Scientist: An arginine sits between two others in one loop of our target, the S4 domain-containing protein YaaA from Streptococcus. We have an 86-residue minibinder for that site.

Target: MNYKLFDEFITLQALFKELGIIHSGGAIKTFLLENQVVVNDEPEARRGRKLRVGDEIKVIGTEDVITILQPSPEEIKEHQADKLEKERVAQLVKKLNQEQKKHSKTKKEENKRKPIRFPGT

Starting design: QLSLAERFRMSPEDRREFIELLEEFGDEDDEIESAAIIYIQLELIPGGPEEYRRRAERALPEELRRKLEELVERIRRAREEREARQ

A model of the two together, with the target as the first chain:
Amino acid sequence: MNYKLFDEFITLQALFKELGIIHSGGAIKTFLLENQVVVNDEPEARRGRKLRVGDEIKVIGTEDVITILQPSPEEIKEHQADKLEKERVAQLVKKLNQEQKKHSKTKKEENKRKPIRFPGT
Amino acid sequence: QLSLAERFRMSPEDRREFIELLEEFGDEDDEIESAAIIYIQLELIPGGPEEYRRRAERALPEELRRKLEELVERIRRAREEREARQ
Repeated sequence: MNYKLFDEFITLQALFKELGIIHSGGAIKTFLLENQVVVNDEPEARRGRKLRVGDEIKVIGTEDVITILQPSPEEIKEHQADKLEKERVAQLVKKLNQEQKKHSKTKKEENKRKPIRFPGT
Repeated sequence: QLSLAERFRMSPEDRREFIELLEEFGDEDDEIESAAIIYIQLELIPGGPEEYRRRAERALPEELRRKLEELVERIRRAREEREARQ
């Protein structure tokens, strides 16, 4: 199993969460207690262990062997493009939520100025 | 494949006690937390690398080390008693 690292490092906890080895960050303590993990053939149980390109992570007694690889220049370009698109979408959602909040606030003020009266009064 | 918890034969009570010790001594200290985990794993699994067990043991605060020694002995005794019955 190979992991392409686009940042300087990834922590052991974050790696296992991204790969689905644990379902949440909170599961890491129990996982590390119940599973012997080695990094570069040395025992490791620091959930915050920083992993870099070239590191090899094994879970003893399983087929889980993870190698941290450097992405290709093309993969880096694609990753940067995806990140920019996600940021663009996130800004659009934020703007839409702000506009929705303004519409809701304006609509609420108009409703206060038009009190409901009984038509048969 | 059996989980390490099944191979360790650690009861749910023993696991809770270990987690409570980690929270008391190592919750904000990744080095102490790691040393405690590595220590208990290598004490309970036969044939583990002795040098790493000794390194982990030396990294433990004395009070934590004594409590972990007591926990390991209790787990070993319970395991031996279970094996002796069947």

Colleague: All the structures and binding outcomes here are computed predictions, not measurements. The binder's third helix lies along the target's loop from Glu42 to Gly48, while its second faces the target helix carrying Lys29, Leu33 and Glu34.

Scientist: What do Leu4→Ala, Glu33→Asp and Tyr52→Arg do to the binder?

Colleague: They are expected to hurt badly. Originally, Leu4 rests on the target's Glu34, Asn35 and Gln36, Glu33 pairs with its Arg47, and Tyr52 covers its Glu42 and Pro43. With all three changed, no reliable pose emerges, and the blame can't be divided.

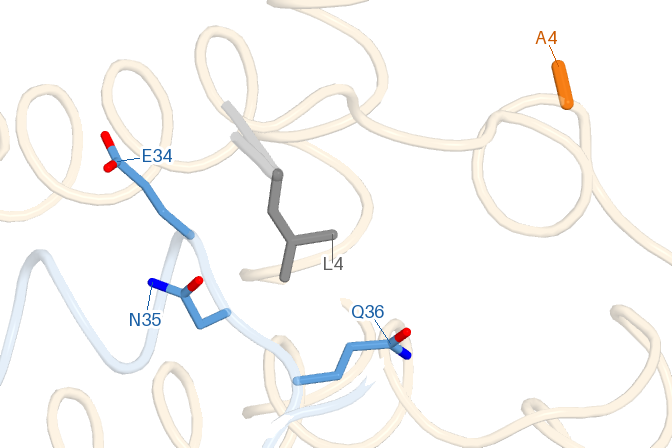
Leu4→Ala, overlaid on the earlier pose near the target's Glu34, Asn35 and Gln36, with the old side chain gray, the new one orange and target residues blue. The close-ups each come from a single predicted structure, whose polar contacts are dashed; only those that persist from model to model count as bonds in the text.

Scientist: Back on the starting design, what about Ser34→Glu and Ile40→Leu in helix 3?

Colleague: That is expected to be a much weaker binder, with no trustworthy placement. Ile40 only grazes the target's Leu33, but Ser34 hydrogen-bonds to the backbone of its Ala45 and Arg46. A long, charged glutamate may not fit so close to the loop, though neither mutation is tested alone.

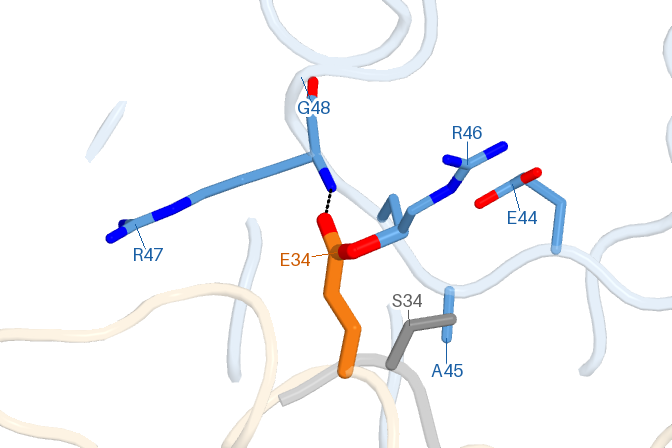
Ser34→Glu beside the target's loop from Glu44 to Gly48.

Scientist: And Arg55→Met, in helix 4?

Colleague: It is expected to hurt. Neither side chain holds a steady target contact. The binder's Glu33 stops packing against the target's Lys29, but the contacts offer no clear explanation.

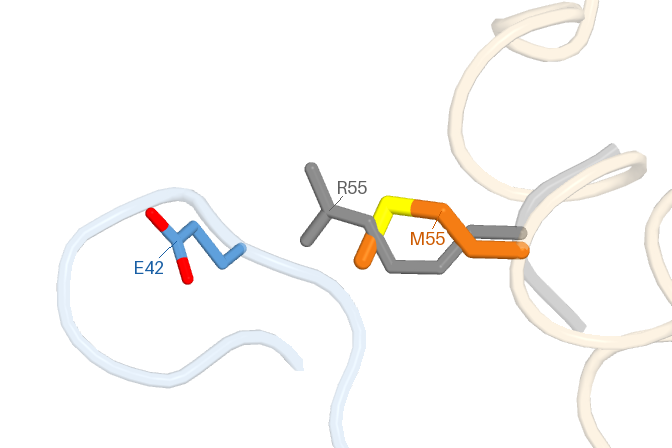
Arg55→Met, with the target's Glu42.

Scientist: How do Gln1→Tyr and Leu4→Arg fare at the amino terminus?

Colleague: Binding is expected to stay about the same. Tyr1 gives up glutamine's hydrogen bond to the backbone of the target's Gly61, and Arg4 leaves the Glu34 region for the target's Ile60 and Gly61. This end seems free to rearrange, and the starting design stays in place.

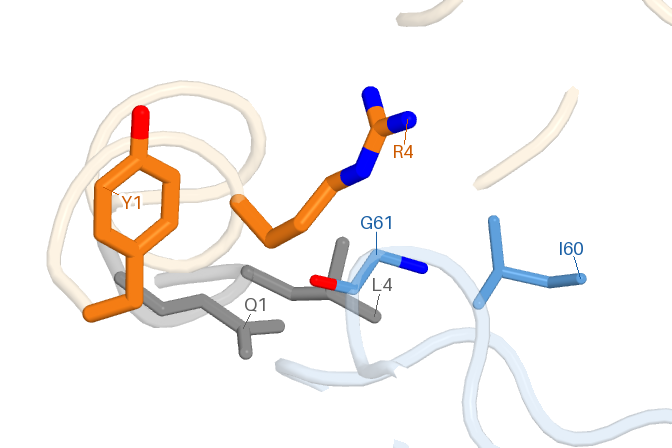
Leu4→Arg and Gln1→Tyr near the target's Ile60 and Gly61, with the old binder overlaid on the new pose.

Scientist: What happens with Arg15→Lys in helix 2?

Colleague: This one is expected to help, and it becomes the best design so far. Lysine keeps arginine's salt bridge to the target's Glu34 and also packs against that residue. The slimmer cation may fit better, even though a few contacts fade elsewhere, including two with the target's Lys29.

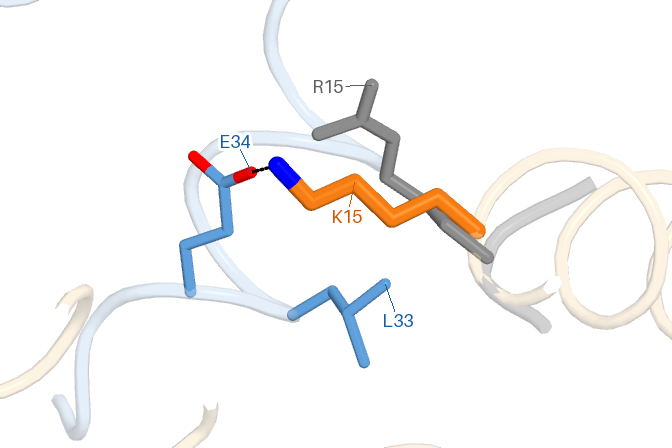
Arg15→Lys with the target's Leu33 and Glu34.

Scientist: With Lys15 kept, what about Phe18→Glu in the same helix?

Colleague: Expect a far weaker binder. Glutamate still touches the target's Leu33, as the ring did, but the binder's Met10 loses its hold there. Putting a charge against a hydrophobic side chain probably costs water contacts that nothing repays.

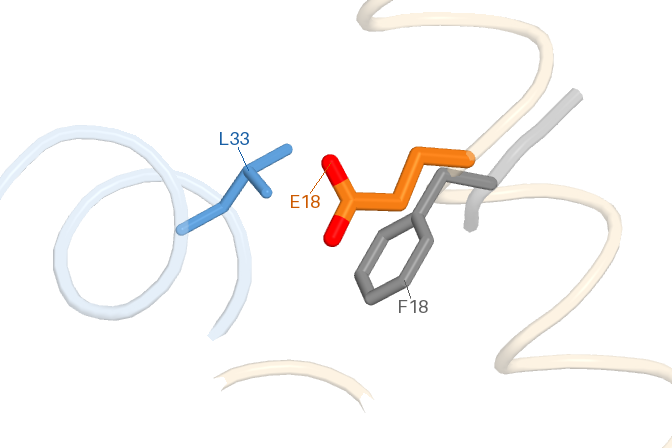
Phe18→Glu against the target's Leu33.

Scientist: How about Ile40→Phe, Ile45→Asp and Ile75→Val together?

Colleague: The combination is expected to be a stronger binder, so all three enter the best design so far. Phe40 packs against the target's Leu33, which isoleucine hardly reached. Asp45, in the loop after helix 3, replaces packing on the target's Gln36 with a hydrogen bond. Val75, in helix 5, makes no lasting contact. The binder's Glu23 also gains a salt bridge to the target's Lys29, and no single mutation can claim the improvement.

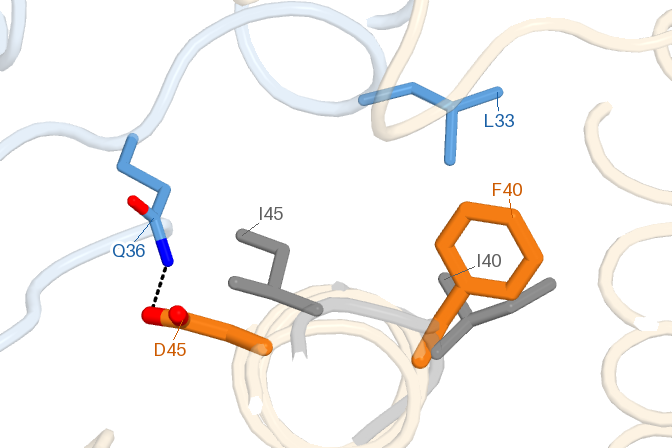
Ile45→Asp and Ile40→Phe with the target's Gln36 and Leu33.

Scientist: What do Ile19→Arg and Ser34→Ala do?

Colleague: They are expected to hurt. Arg19, in helix 2, loses isoleucine's packing on the target's Lys29 and brings a like charge near it, and the Glu23 bridge disappears. Ala34 still fits against the target's Ala45 and Arg46 but has no hydroxyl to bond with their backbone. Either could be responsible.

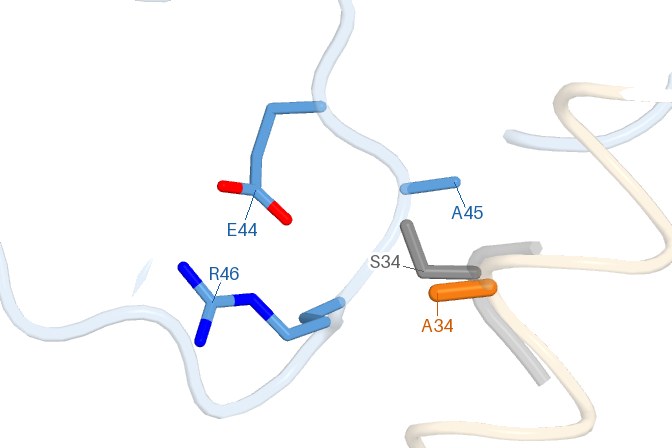
Ser34→Ala beside the target's Glu44, Ala45 and Arg46.

Scientist: And Glu31→Pro, Glu33→Tyr and Asp45→Glu?

Colleague: A much weaker binder is expected, and its position on the target is uncertain. The mutations alter the partners of the target's Arg47 and Gln36, plus a faint contact with Arg46. Proline might also distort the start of helix 3, so this says little about tyrosine alone.

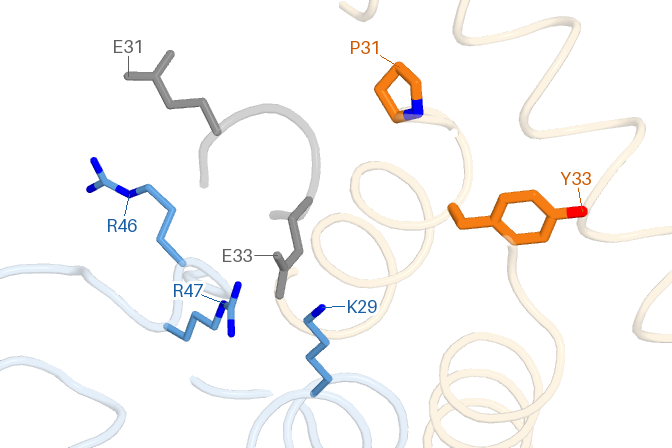
Glu33→Tyr and Glu31→Pro, overlaid on the earlier pose near the target's Lys29, Arg46 and Arg47.

Scientist: What about Arg7→Val, in helix 1, with Glu33→Gln?

Colleague: The pair is expected to hurt. Valine cannot make Arg7's hydrogen bond to the target's Gln36. Gln33 loses the salt bridge to the target's Arg47 and merely brushes it and Lys29. Giving up that bridge with no packing in return may be the cost, but the two effects aren't separated.

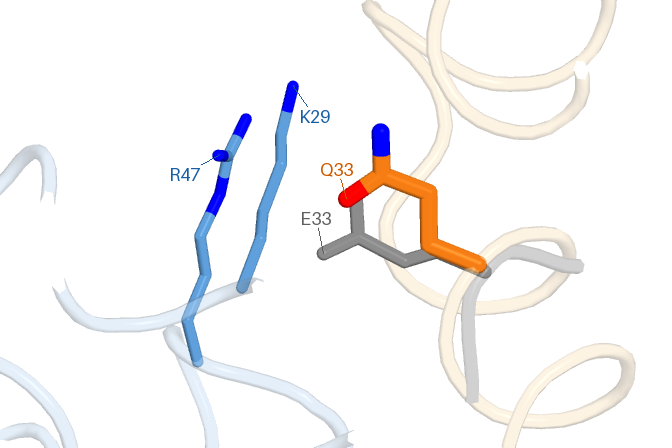
Glu33→Gln with the target's Lys29 and Arg47.

Scientist: How does the design with Phe18→Tyr and Ile38→Thr come out?

Colleague: It is expected to be a far weaker binder, with no dependable pose. Phe18 covers the target's Leu33, and Ile38, in helix 3, lies on its Pro43 and Glu44. Each mutation puts a hydroxyl into a packing contact, which plausibly suits neither spot.

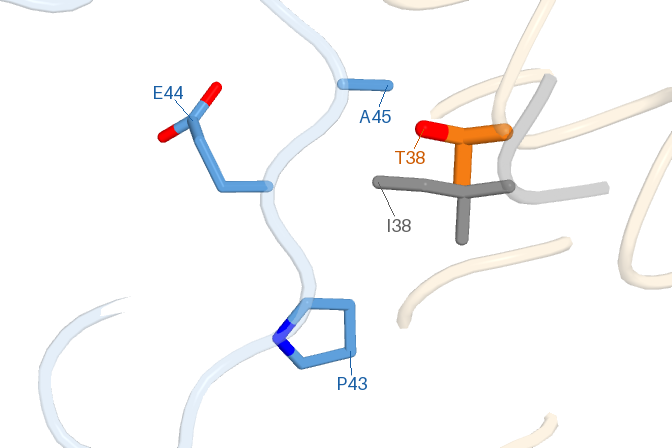
Ile38→Thr near the target's Pro43, Glu44 and Ala45.

Scientist: What about Leu4→Pro and Glu33→Phe?

Colleague: These are expected to help, and both join the best design so far. Pro4, like the leucine by now, only skims the target. Phe33 trades the salt bridge for packing on the target's Lys29 and Arg47, whose long side chains offer a ring plenty of surface. The binder's Gly26 and Asp30 also gain hydrogen bonds to Arg47.

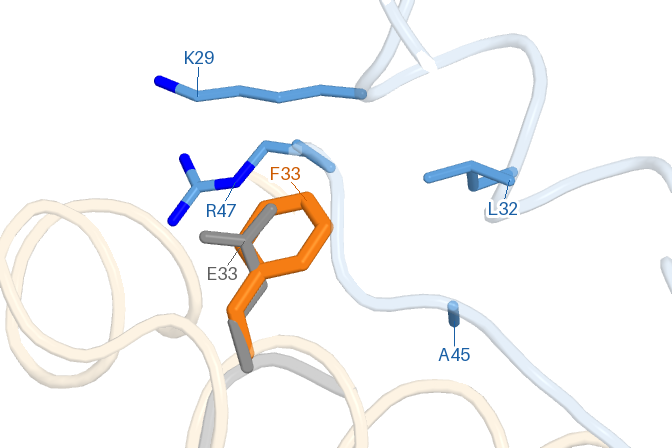
Glu33→Phe among the target's Lys29, Leu32, Ala45 and Arg47.

Scientist: Suppose we take Phe33→Glu, along with Asp27→Gln and Ile38→Thr?

Colleague: That is expected to be a weaker binder. Glu33 forms salt bridges with the target's Lys29 and Arg47, but Gln27, in the loop before helix 3, loses aspartate's bridge to Lys29, as does Glu23. Thr38 no longer covers the target's Pro43 and Glu44. The new charge pairs apparently don't offset those losses and the missing ring.

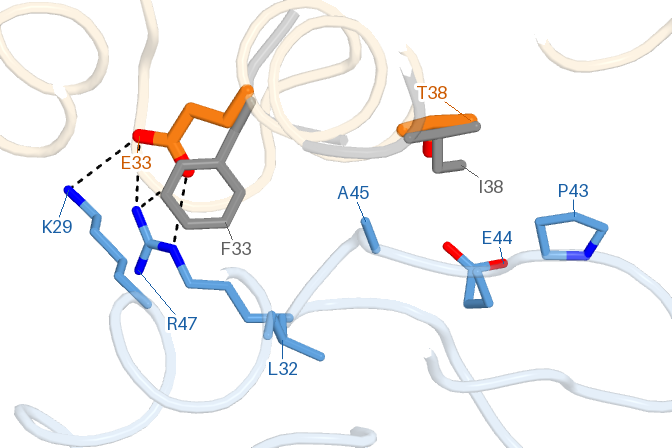
Phe33→Glu and Ile38→Thr with the target's Lys29, Arg47 and Pro43 to Ala45.

Scientist: And Ile19→Trp on its own?

Colleague: Little change is expected, so isoleucine stays. Tryptophan spreads over the target's Lys29, Thr30 and Leu33, where isoleucine now makes only glancing contact. But the Glu23 bridge to Lys29 and the Gly26 bond to Arg47 go, perhaps cancelling the gain.

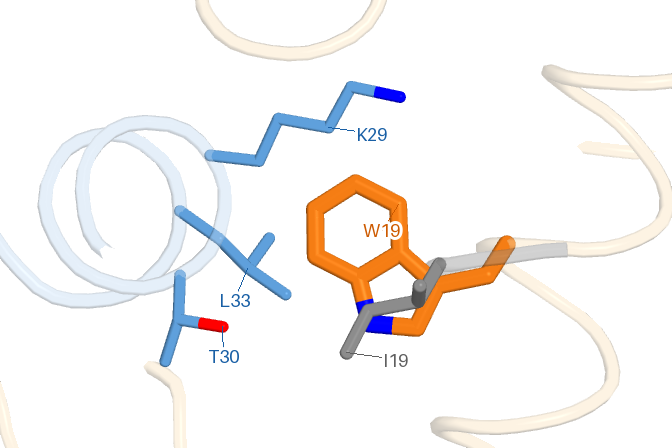
Ile19→Trp with the target's Lys29, Thr30 and Leu33.

Scientist: What does reversing one earlier mutation, Pro4→Leu, do?

Colleague: It is expected to make no real difference, and proline is retained. Leucine packs on the target's Ile60, while Arg7 loses its bond to the target's Gln36. Since position 4 matters so little here, Phe33 probably supplied the earlier improvement.

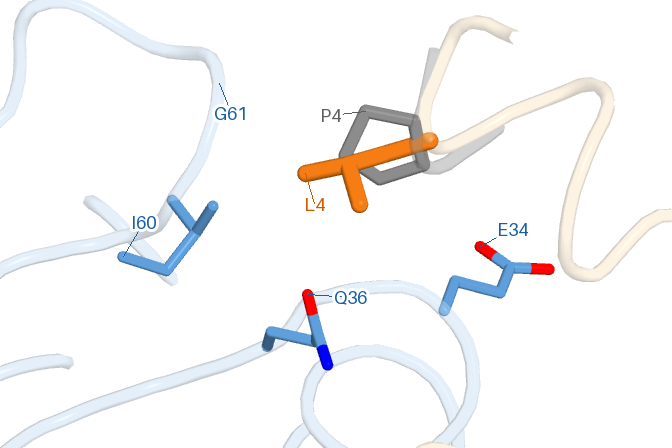
Pro4→Leu near the target's Glu34, Gln36, Ile60 and Gly61.

Scientist: How about Arg7→Glu, Glu31→Gln and Asp45→Gln?

Colleague: This is expected to be an equally good binder, and it isn't adopted. Glu7 drops the hydrogen bond to the target's Gln36, while Gln45 makes one where aspartate had drifted to a light touch. Gln31 gives up a salt bridge to the target's Arg46. These polar contacts look dispensable or interchangeable.

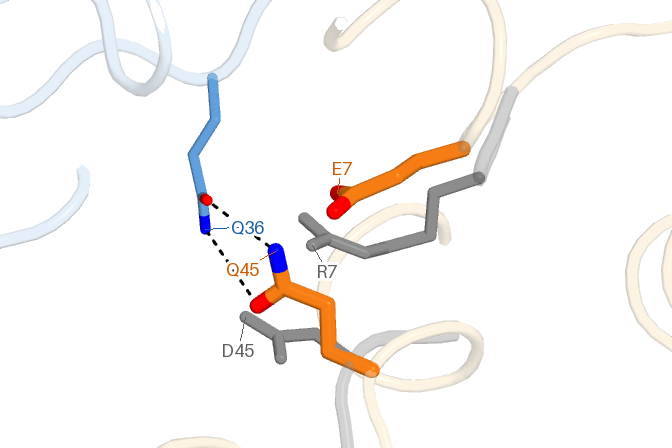
Asp45→Gln and Arg7→Glu around the target's Gln36.

Scientist: And Phe18→Leu with Asp30→Ala?

Colleague: Together they are expected to hurt. Leu18 still meets the target's Leu33, but Met10 again slips off it. Asp30, at the start of helix 3, bridges to the target's Arg47 and bonds to the backbone of Arg47 and Gly48; alanine keeps only packing on Arg46. Losing that anchor is a plausible cause, though the smaller side chain at 18 may contribute.

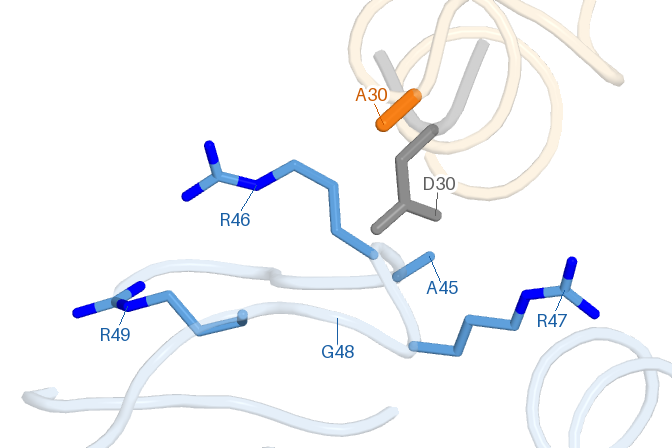
Asp30→Ala beside the target's loop from Ala45 to Arg49.

Scientist: What about Asp29→Asn, just before helix 3, and Ile37→Leu within it?

Colleague: The result is expected to be a weaker binder. Position 29 hardly reaches the target's Arg47 either way, though it loses a negative charge near that basic loop. Leu37 keeps isoleucine's contacts with the target's Leu32 and Ala45 and adds Leu33. Meanwhile Met10 leaves Leu33 and Tyr52 loses a hydrogen bond to the target's Glu42, so the different branching may disturb the fit.

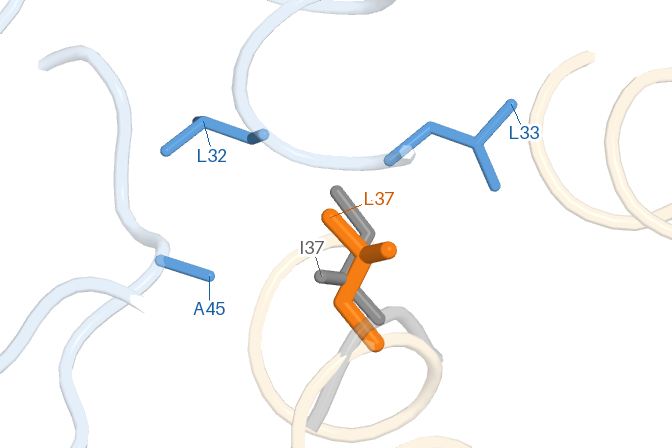
Ile37→Leu with the target's Leu32, Leu33 and Ala45.

Scientist: And Glu23→Leu with Gln41→Arg?

Colleague: They are expected to hurt severely. Leu23, in helix 2, cannot pair with the target's Lys29. Gln41, in helix 3, bonds to the backbone of the target's Leu32 and Asn35, whereas the longer arginine shifts to Leu33 and Glu34. The Glu23 bridge vanished with Trp19 at no net cost, which hints at Arg41 without isolating it.

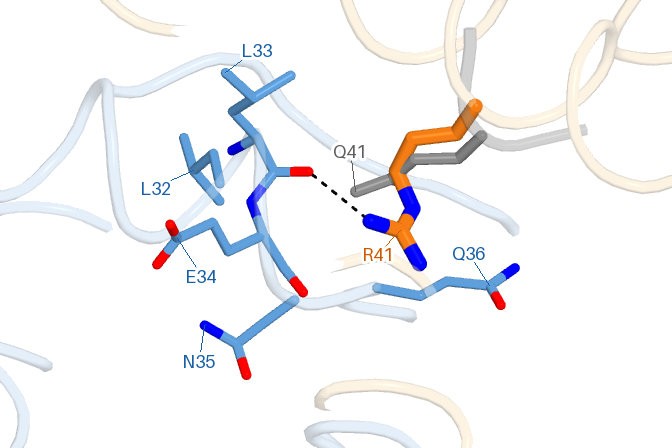
Gln41→Arg with the target's Leu32 to Gln36.

Scientist: Which design is best overall?

Colleague: The one carrying Leu4→Pro, Arg15→Lys, Glu33→Phe, Ile40→Phe, Ile45→Asp and Ile75→Val. It is expected to be a much stronger binder than the starting design, and its interface is predicted with confidence.

Final design: QLSPAERFRMSPEDKREFIELLEEFGDEDDEIFSAAIIYFQLELDPGGPEEYRRRAERALPEELRRKLEELVERVRRAREEREARQ

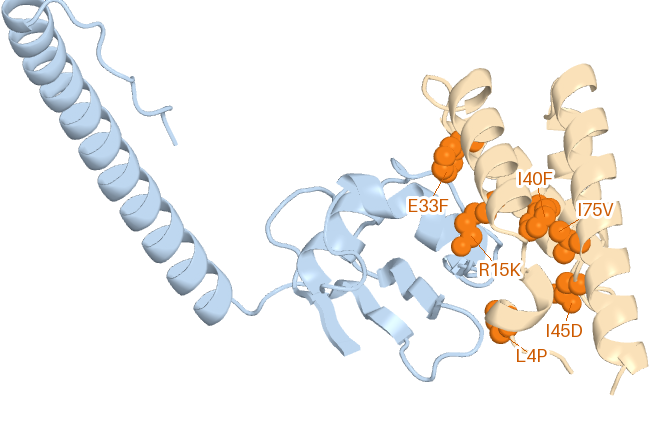
The final complex, with the target pale blue, the binder pale orange and side chains that differ from the start as orange spheres.

Scientist: So what does this target want from a binder?

Colleague: The predictions favor a helix that grips the target's backbone through short polar side chains: Asp30 and Ser34 at the arginine loop, and Gln41 at Leu32 and Asn35. They favor Phe33 against the target's Lys29 and Arg47, with acids such as Glu23 and Asp27 pairing with Lys29. Hydrophobic cover comes from Phe18 and Met10 on the target's Leu33, Ile37 on Leu32 and Ala45, and Ile38 and Tyr52 around Pro43. Lysine at 15 suits the target's Glu34.

The binder's amino terminus and its contacts at positions 7, 31 and 45 appear more forgiving. The predictions argue against a charge at 18 and against methionine replacing Arg55. Less certainly, since those mutations came with others, they discourage threonine at 38, long charged side chains at 34 or 41, and removing the backbone hydrogen bonds of Asp30 or Ser34.